Biochemist: Let's start with the two sequences. The target is the ElaA protein from Halolactibacillus, possibly just one domain of it.
Target sequence: MFQVKRFNELTTDKLYQLLKLRVDVFVVEQNCPYPEIDGLDQDCLHLFTEEAGVITSYCRLIPPGVLYNEPSIGRILVHQNYREKALGRAIVSEAIRVTKEAFNRGDIKIHAQVYLDDFYTSFGFKPVSDEYLEDGILHVDRVLSEDVKKQ
Starting binder, a 67-residue minibinder: SYPMSEEERQAMKRKQEEEYARVEAEYDEVKRLVEEAGGRDPALNKRLRILLRLLNQIKNFIQAFLN

Predicted starting complex, target first:
Amino acid sequence: MFQVKRFNELTTDKLYQLLKLRVDVFVVEQNCPYPEIDGLDQDCLHLFTEEAGVITSYCRLIPPGVLYNEPSIGRILVHQNYREKALGRAIVSEAIRVTKEAFNRGDIKIHAQVYLDDFYTSFGFKPVSDEYLEDGILHVDRVLSEDVKKQ
Amino acid sequence: SYPMSEEERQAMKRKQEEEYARVEAEYDEVKRLVEEAGGRDPALNKRLRILLRLLNQIKNFIQAFLN
Repeated sequence: MFQVKRFNELTTDKLYQLLKLRVDVFVVEQNCPYPEIDGLDQDCLHLFTEEAGVITSYCRLIPPGVLYNEPSIGRILVHQNYREKALGRAIVSEAIRVTKEAFNRGDIKIHAQVYLDDFYTSFGFKPVSDEYLEDGILHVDRVLSEDVKKQ
Repeated sequence: SYPMSEEERQAMKRKQEEEYARVEAEYDEVKRLVEEAGGRDPALNKRLRILLRLLNQIKNFIQAFLN
């Protein structure tokens, strides 16, 4: 179900597909023109689900030292035709697991819109900054630390 | 482990729909002020675009993660 690929392990067709999907969701669907392809993808792991050659959910896993000292997760999406399959929590849960394992770290840092507070709290992310504006929308930095309540 | 019950998912969805409605009310008010200013107030025009972006982001989130 889940696949994890380094940038150089993606075929040109798969790379084109994932970038098109990101633009379709983050720029076109969200009506948000910005430079979505930002130069970080070469450093990232690419985590996705696939059905019959179609990427159904996706995110990128950013190594420590690239965006933050901590590793990070970004570009979390579910293909518009597959949103009734509970893929959203599954991809975030797997992203957390794979990020900790692949980068040998117990922590993950993100920055996220404040309206997503309950969603990221449900995975154990905790705020670590004051709220701030990015492009006119409130954001906050959040960190998931090692799971102290597991078993 | 990050399981979410159907009840938790629906509660989160209702909260996001409320946030969408709150932002939409601000969008409608700012749109009215933009029209009153004849489209000549750059700060109002900018705020209107930001609010539209936020509405689209919340809608996408509901559809992608909470449906």
Where on the target does the binder sit?

Structural biologist: On a site with a nonpolar centre and charged surroundings. The target's I76, V78, Y115, L116, F119 and I137 supply much of the greasy surface, while E29, R83, R89 and D118 bring charge. The binder meets it with a short N-terminal loop and two helices. Y2 and M4 in the loop lie near R89, K15 on helix 1 pairs with D118, and helix 2 runs across the centre with L54, F61 and F65. Both the structures and the outcomes we discuss are computed predictions that no experiment has checked.

Biochemist: Take P3E together with Q57F. The binder's P3, in the loop, only grazes R89. Q57, on helix 2, packs against Q30, and hydrogen-bonds to Q113 and, through its backbone, to Y115. Would this variant become a poorer binder?

Structural biologist: Yes, a poorer one, by prediction, so the starting design stays the running best. E3 has no lasting contact, and F57 merely brushes Q30 and Q113, with both hydrogen bonds gone. Q63 does gain packing on R83. A likely reason is that phenylalanine's side chain cannot hydrogen-bond to Q113 as glutamine's does, though the two substitutions can't be separated.

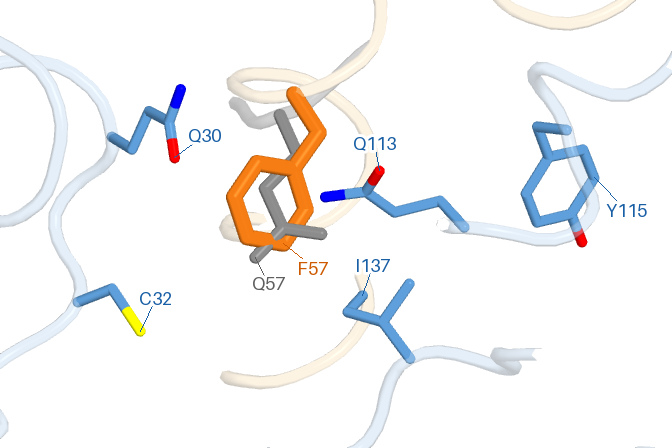
Close-up of Q57F, with the old side chain in gray, the new one in orange and target residues in blue, including Q30, Q113 and Y115. Dashes in these pictures mark polar contacts in a single prediction; only those that persist from model to model count as bonds in the text.

Biochemist: Next, Y2F with A64Q. Y2 makes a backbone hydrogen bond to R89 and packs on S93, I96 and F123. A64, late in helix 2, packs on V78 and R83. Does the pair raise, lower or preserve binding?

Structural biologist: It preserves it, as far as the prediction can tell, and the running best is unchanged. F2 keeps the backbone hydrogen bond but loses the packing. Q64 adds contact with L77, and its side chain hydrogen-bonds to the backbone of V78. Perhaps the longer, polar glutamine offsets what is lost at position 2, but the pair doesn't show that directly.

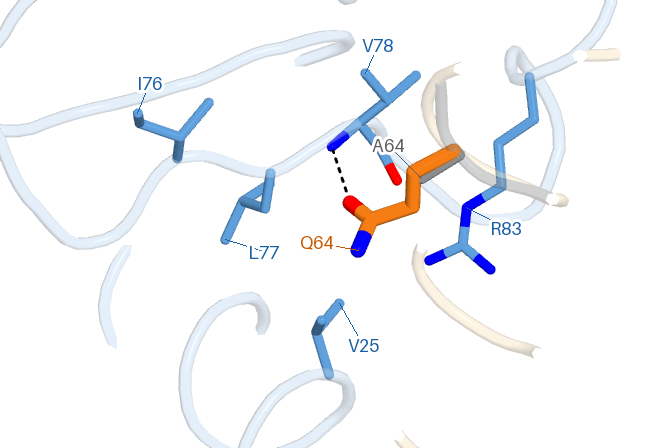
Close-up of A64Q beside the target's L77, V78 and R83.

Biochemist: What would you expect from F61Y? F61 sits on helix 2 and packs against the target's L116 and F119.

Structural biologist: Weaker binding, likely; the model ranks it below the running best, which stays. Y61 still packs on L116 and F119 and even reaches Y115. Elsewhere, Q57 packs on Y115 but gives up its backbone hydrogen bond there, and M12 loses F119. The added hydroxyl may be a poor fit for such a nonpolar spot.

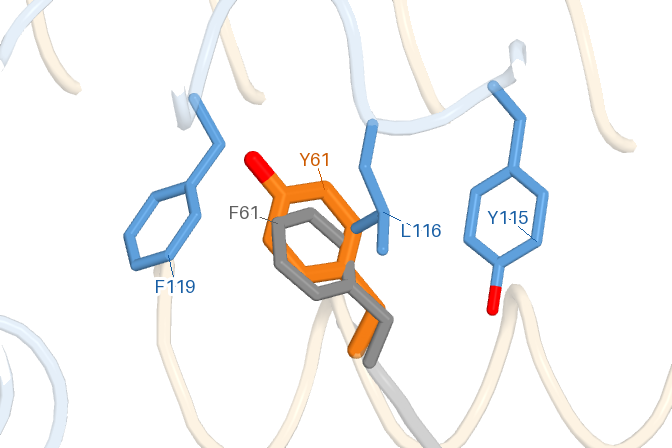
Close-up of F61Y with the target's Y115, L116 and F119.

Biochemist: True or false: a Q63E variant would outperform the running best. Q63, on helix 2, lightly touches E29 and R83.

Structural biologist: False; the two are predicted to tie, and the running best is kept. E63 holds no steady contact with the target. Since Q63 contributes so little here, there is probably little to lose.

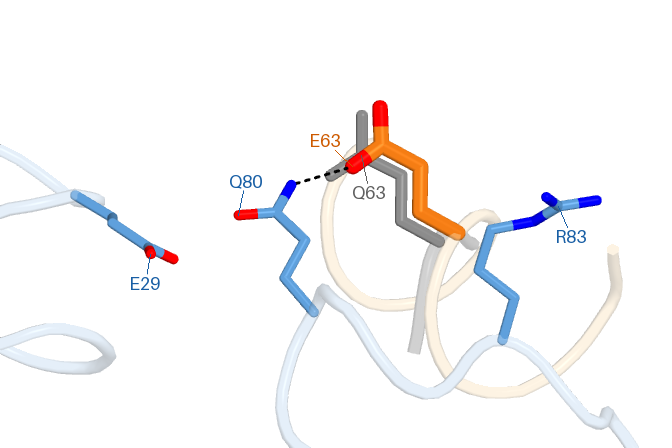
Close-up of Q63E near the target's E29, Q80 and R83.

Biochemist: Suppose F65H and N67Y were both present. F65, near the end of helix 2, packs on I76, G88 and F119. N67, the last residue, just reaches R83. Is the result a poorer binder?

Structural biologist: Yes, a much poorer one, according to the prediction, and neither substitution is carried forward. The model can no longer place the binder with confidence, so there are no new contacts to read. Histidine is smaller and more polar than phenylalanine, which may suit this greasy pocket badly, but N67Y could share the blame.

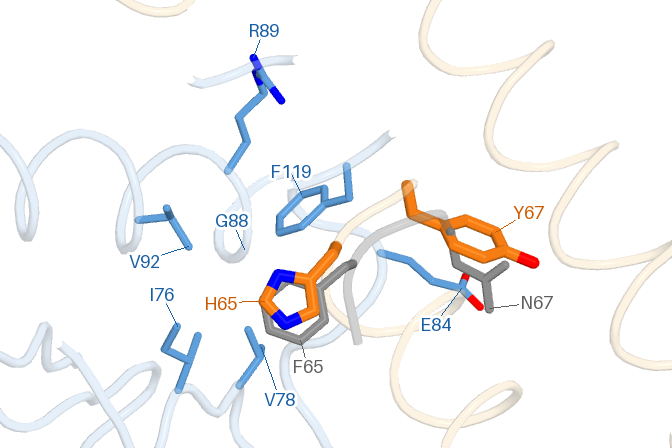
Close-up of F65H and N67Y, with target residues including I76, G88, R89 and F119.

Biochemist: Now N56S, by itself. N56 is on helix 2 and packs on the target's Q30. Raise, lower or preserve?

Structural biologist: It raises predicted binding, and N56S becomes part of the running best. S56 still packs on Q30 and also hydrogen-bonds to N31, while the binder's L52 now packs on N31 too. Serine's smaller size may allow a closer approach while keeping a polar group for N31.

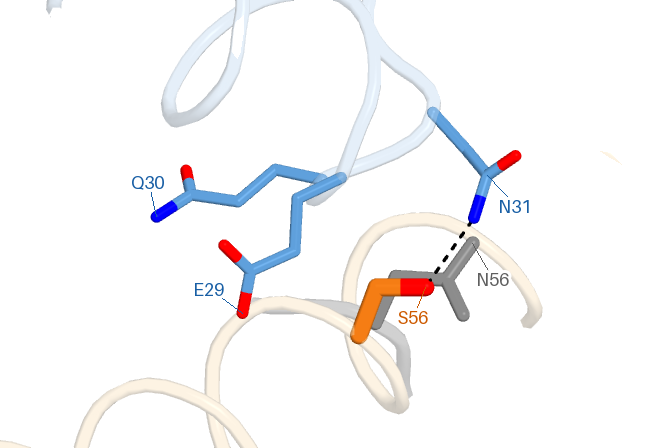
Close-up of N56S with the target's E29, Q30 and N31.

Biochemist: With S56 in place, consider A64W. A64 still packs on V78 and R83. What do you expect from a large aromatic there?

Structural biologist: Much weaker binding, probably, so A64 stays. Locally W64 looks busy: it packs on V25, L77, V78 and R83 and hydrogen-bonds to V78 and G88. S56 also bonds to the backbone of E29, and F65 reaches V92. But Y2 loses its hydrogen bond to R89 and its packing on I96, and K15 no longer packs on D118. Tryptophan's bulk may push the binder out of its better position.

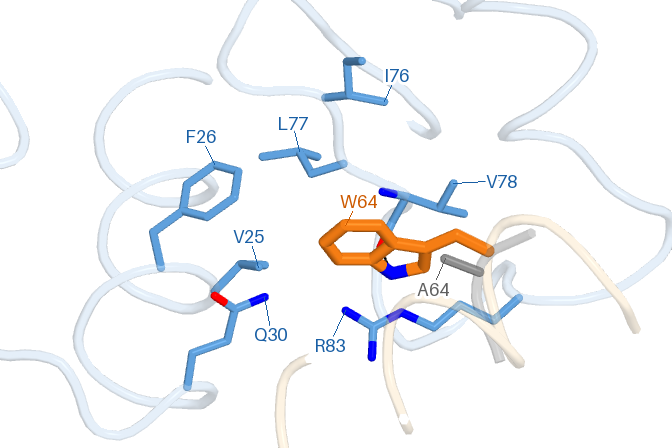
Close-up of A64W among the target's V25, L77, V78 and R83.

Biochemist: True or false: L54M plus S56E would outperform the running best. Both are on helix 2. L54 packs on Y115 and I137; S56 packs on Q30 and hydrogen-bonds to N31.

Structural biologist: False; it is predicted to fall far short, and the running best holds. M54 keeps I137 but loses Y115. E56 keeps Q30 but loses the hydrogen bond to N31. A larger, negatively charged side chain may fit poorly so close to the target's own E29, though L54M may also contribute.

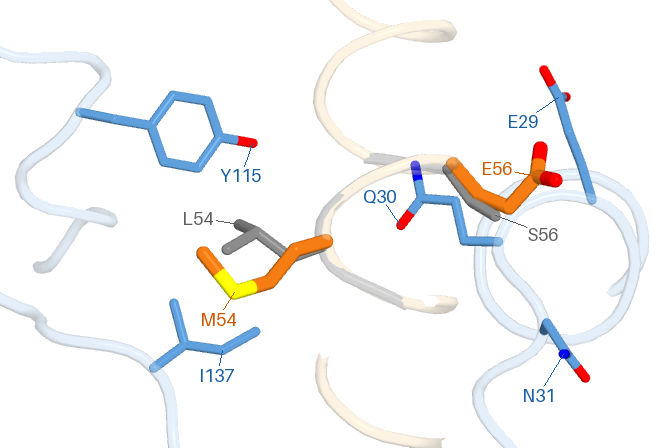
Close-up of S56E and L54M with the target's E29, Q30, N31, Y115 and I137.

Biochemist: Suppose K15N and F65W came together. K15, on helix 1, packs on D118 and forms a salt bridge with it. F65 fills its place against I76, G88 and F119. Does that make a poorer binder?

Structural biologist: Yes, a far poorer one in the prediction, and both original residues remain. The model gives no trustworthy placement, so the new contacts are unknown. Asparagine lacks the positive charge that pairs with D118, and tryptophan is larger than phenylalanine. Either could hurt, and this variant doesn't say which does.

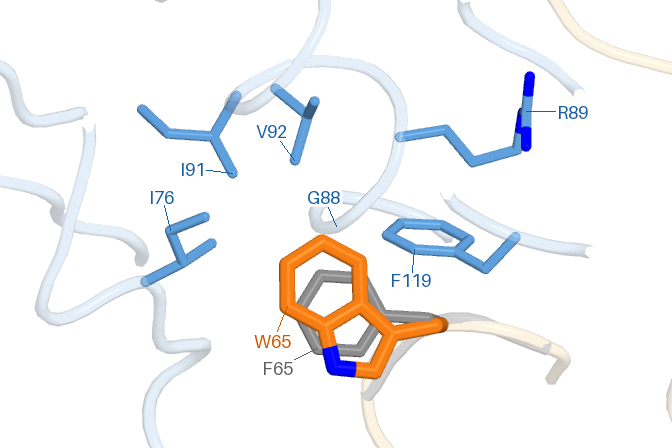
Close-up of F65W with target residues including I76, G88, V92 and F119.

Biochemist: Back to position 61, this time F61L. The phenylalanine still packs on L116 and F119. Does leucine raise, lower or preserve binding?

Structural biologist: It lowers it, by prediction, and F61 is retained. L61 touches Y115, L116 and F119, and Q57 gains packing on Y115, while N60 stops packing on E29. So the contact list is hardly shorter. Leucine is nonpolar but has no aromatic ring, which may matter beside F119.

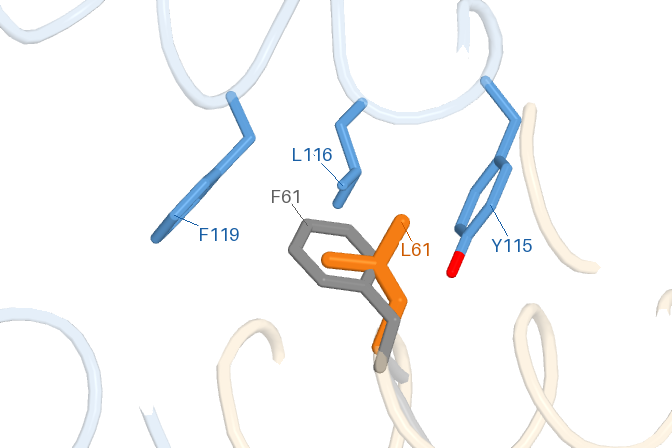
Close-up of F61L with the target's Y115, L116 and F119.

Biochemist: What would you expect from R47Q? R47 lies near the start of helix 2 and makes only a faint contact with G136.

Structural biologist: Much weaker binding, going by the prediction, so R47 stays. The binder's position becomes uncertain, leaving no new contacts to describe. The substitution removes a positive charge, but so slight a contact doesn't explain so large a drop.

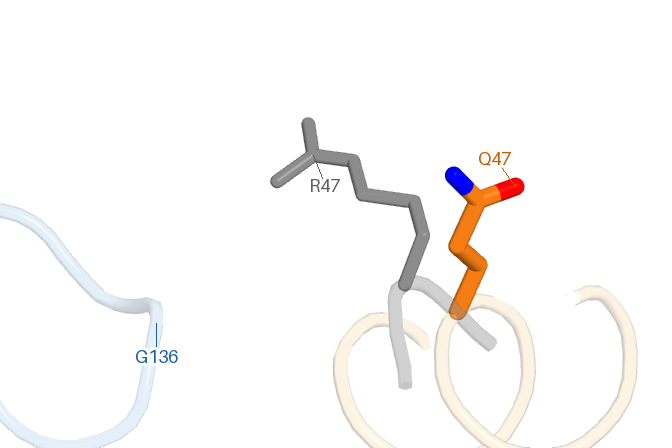
Close-up of R47Q beside the target's G136.

Biochemist: True or false: D28N with N60T would outperform the running best. D28, on helix 1, touches nothing on the target. N60, on helix 2, hydrogen-bonds to E29 and packs on it.

Structural biologist: True, it is predicted to outperform it, and both substitutions are carried forward. T60 keeps the hydrogen bond and packing with E29 and adds packing on Q30. N28 still makes no contact. Threonine's methyl group may help at Q30, but losing a negative charge at position 28 could matter as well, so the credit stays shared.

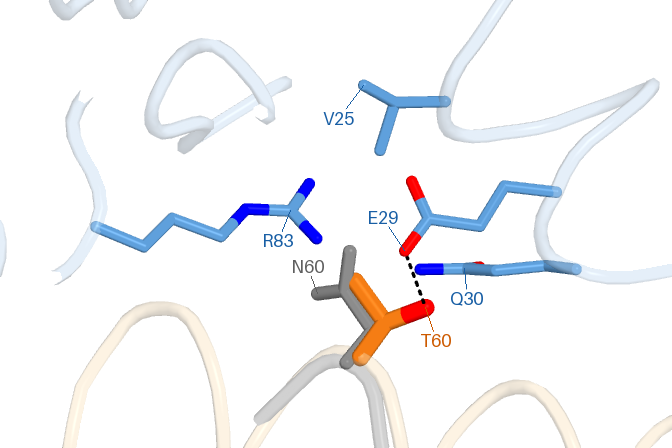
Close-up of N60T with the target's V25, E29, Q30 and R83.

Biochemist: Suppose M4Y were added. M4 sits in the N-terminal loop and packs on R89. Would that make a poorer binder?

Structural biologist: Yes, a poorer one, the model suggests, and M4 is kept. Y4 gains ground of its own, packing on R89, F119 and S122. Its neighbour Y2 pays for it, losing the backbone hydrogen bond to R89 and the packing on S93 and I96. The bulkier ring probably crowds Y2 out.

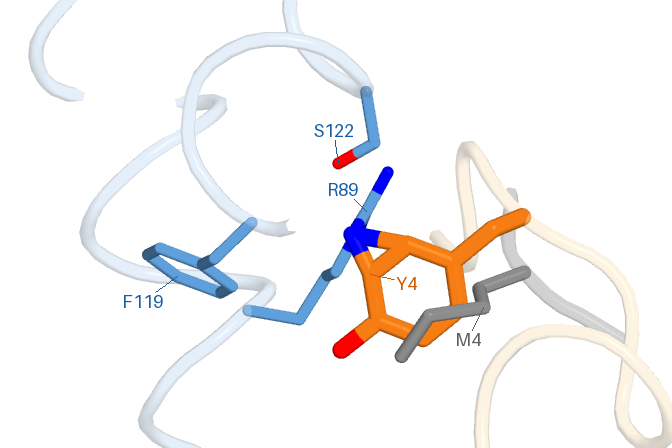
Close-up of M4Y with the target's R89, F119 and S122.

Biochemist: Q63E again, now on the updated background, where Q63 hydrogen-bonds to R83. Does it raise, lower or preserve binding?

Structural biologist: It preserves it, in the prediction, and Q63 stays. E63 forms a salt bridge with R83 but also sits close to E29, which carries the same charge. The attraction and the repulsion may roughly cancel.

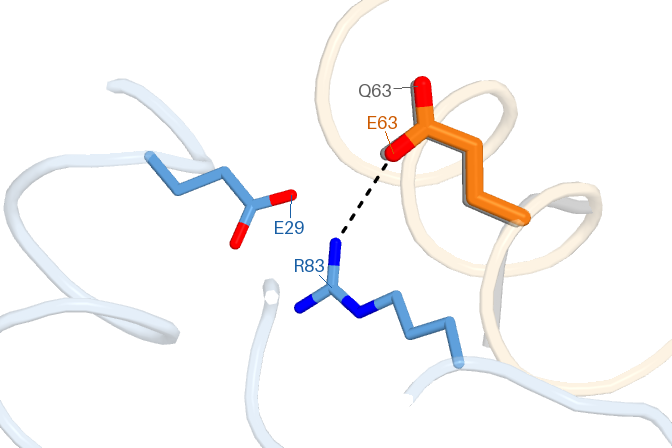
Close-up of Q63E between the target's E29 and R83.

Biochemist: And F61K? In the running best, F61 packs on Y115, L116 and F119. What should we expect from a lysine?

Structural biologist: Far weaker binding, likely, so the phenylalanine remains. The model has no confident position for this variant, and no contacts can be reported. A positive charge set against mostly nonpolar side chains is a plausible cause.

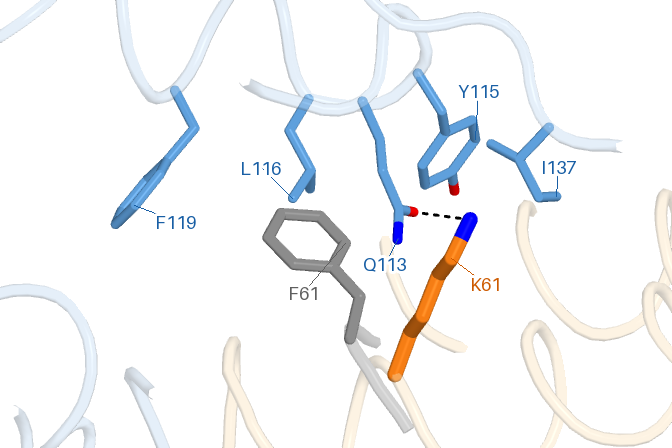
Close-up of F61K with target residues including Y115, L116 and F119.

Biochemist: True or false: E19L would outperform the running best. E19 is on helix 1 and has no steady contact with the target.

Structural biologist: True, it is predicted to do better, and E19L joins the running best. L19 now packs on Y115. A nonpolar side chain probably suits that aromatic neighbour better than a charged one, and here a single substitution accounts for the gain.

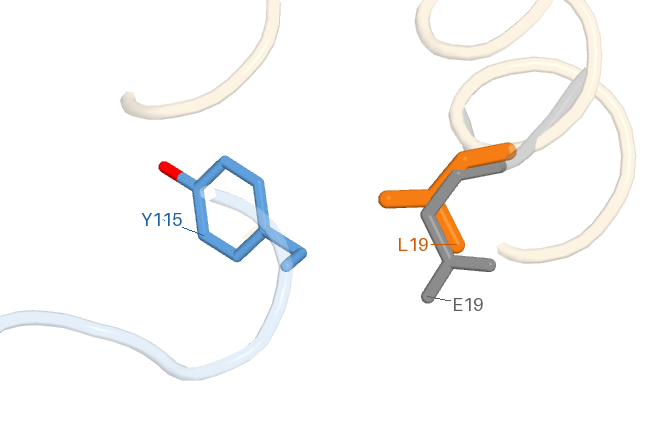
Close-up of E19L beside the target's Y115.

Biochemist: Suppose E36A were present. E36 is at the far end of helix 1, away from the target. Is that a poorer binder?

Structural biologist: No, about as good as before, by prediction, and the running best stands. A36 makes no contact either, which fits the lack of effect.

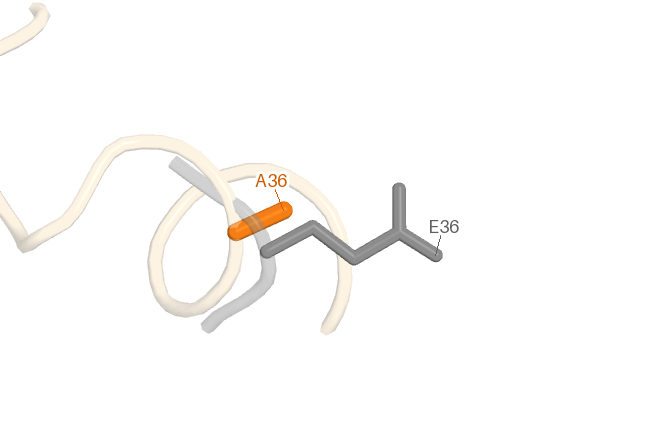
Close-up of E36A, with no target residue close enough to be drawn.

Biochemist: What about E18A? E18 neighbours position 19 on helix 1 but has no steady contact itself. Raise, lower or preserve?

Structural biologist: It preserves predicted binding, and E18 is kept. A18 also touches nothing on the target. Being next to a useful position in sequence doesn't mean facing the same way.

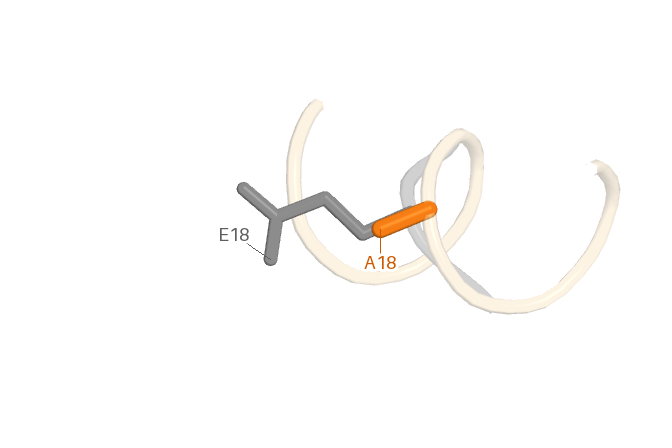
Close-up of E18A, with no target residue close enough to be drawn.

Biochemist: So which design is the overall best?

Structural biologist: The E19L variant, which also carries N56S, D28N and N60T. It is predicted to bind far better than the starting design.
Best design: SYPMSEEERQAMKRKQEELYARVEAEYNEVKRLVEEAGGRDPALNKRLRILLRLLSQIKTFIQAFLN

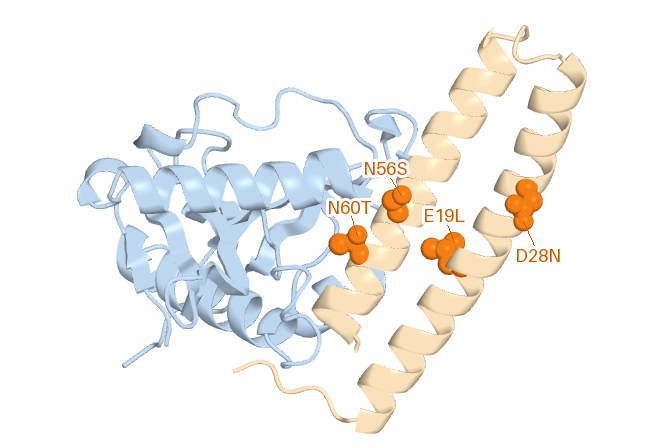
The whole final complex, with the target in pale blue, the binder in pale orange and the side chains that differ from the start as orange spheres.

Biochemist: What does this target want from a binder, then?

Structural biologist: The predictions favor an aromatic, nonpolar anchor at position 61, against the target's L116 and F119. Phenylalanine outranks tyrosine, leucine and especially lysine there. F65 looks just as important beside I76, G88 and F119, since histidine and tryptophan both coincide with large losses, though each came with a second substitution. On helix 1, leucine at 19 is favored against Y115.

Biochemist: And the polar positions?

Structural biologist: Position 56 favors a small polar residue: serine reaches both Q30 and N31, while glutamate does badly in company with L54M. Threonine at 60 suits E29 and Q30, with the credit shared with D28N. Keeping Q57 near Q113 and K15 opposite D118 seems wise, but both were tested only in pairs.

Biochemist: What should a designer avoid?

Structural biologist: Charge in the nonpolar centre, and bulk that gains contacts locally but costs them elsewhere. At 64, alanine works and glutamine appears tolerable, while tryptophan is predicted to be very costly. M4 is best left alone so that Y2 keeps its hold near R89. R47 also deserves caution, for reasons the contacts don't reveal. Positions 18, 36 and 63 look permissive to the changes tried, so they offer freedom rather than gains.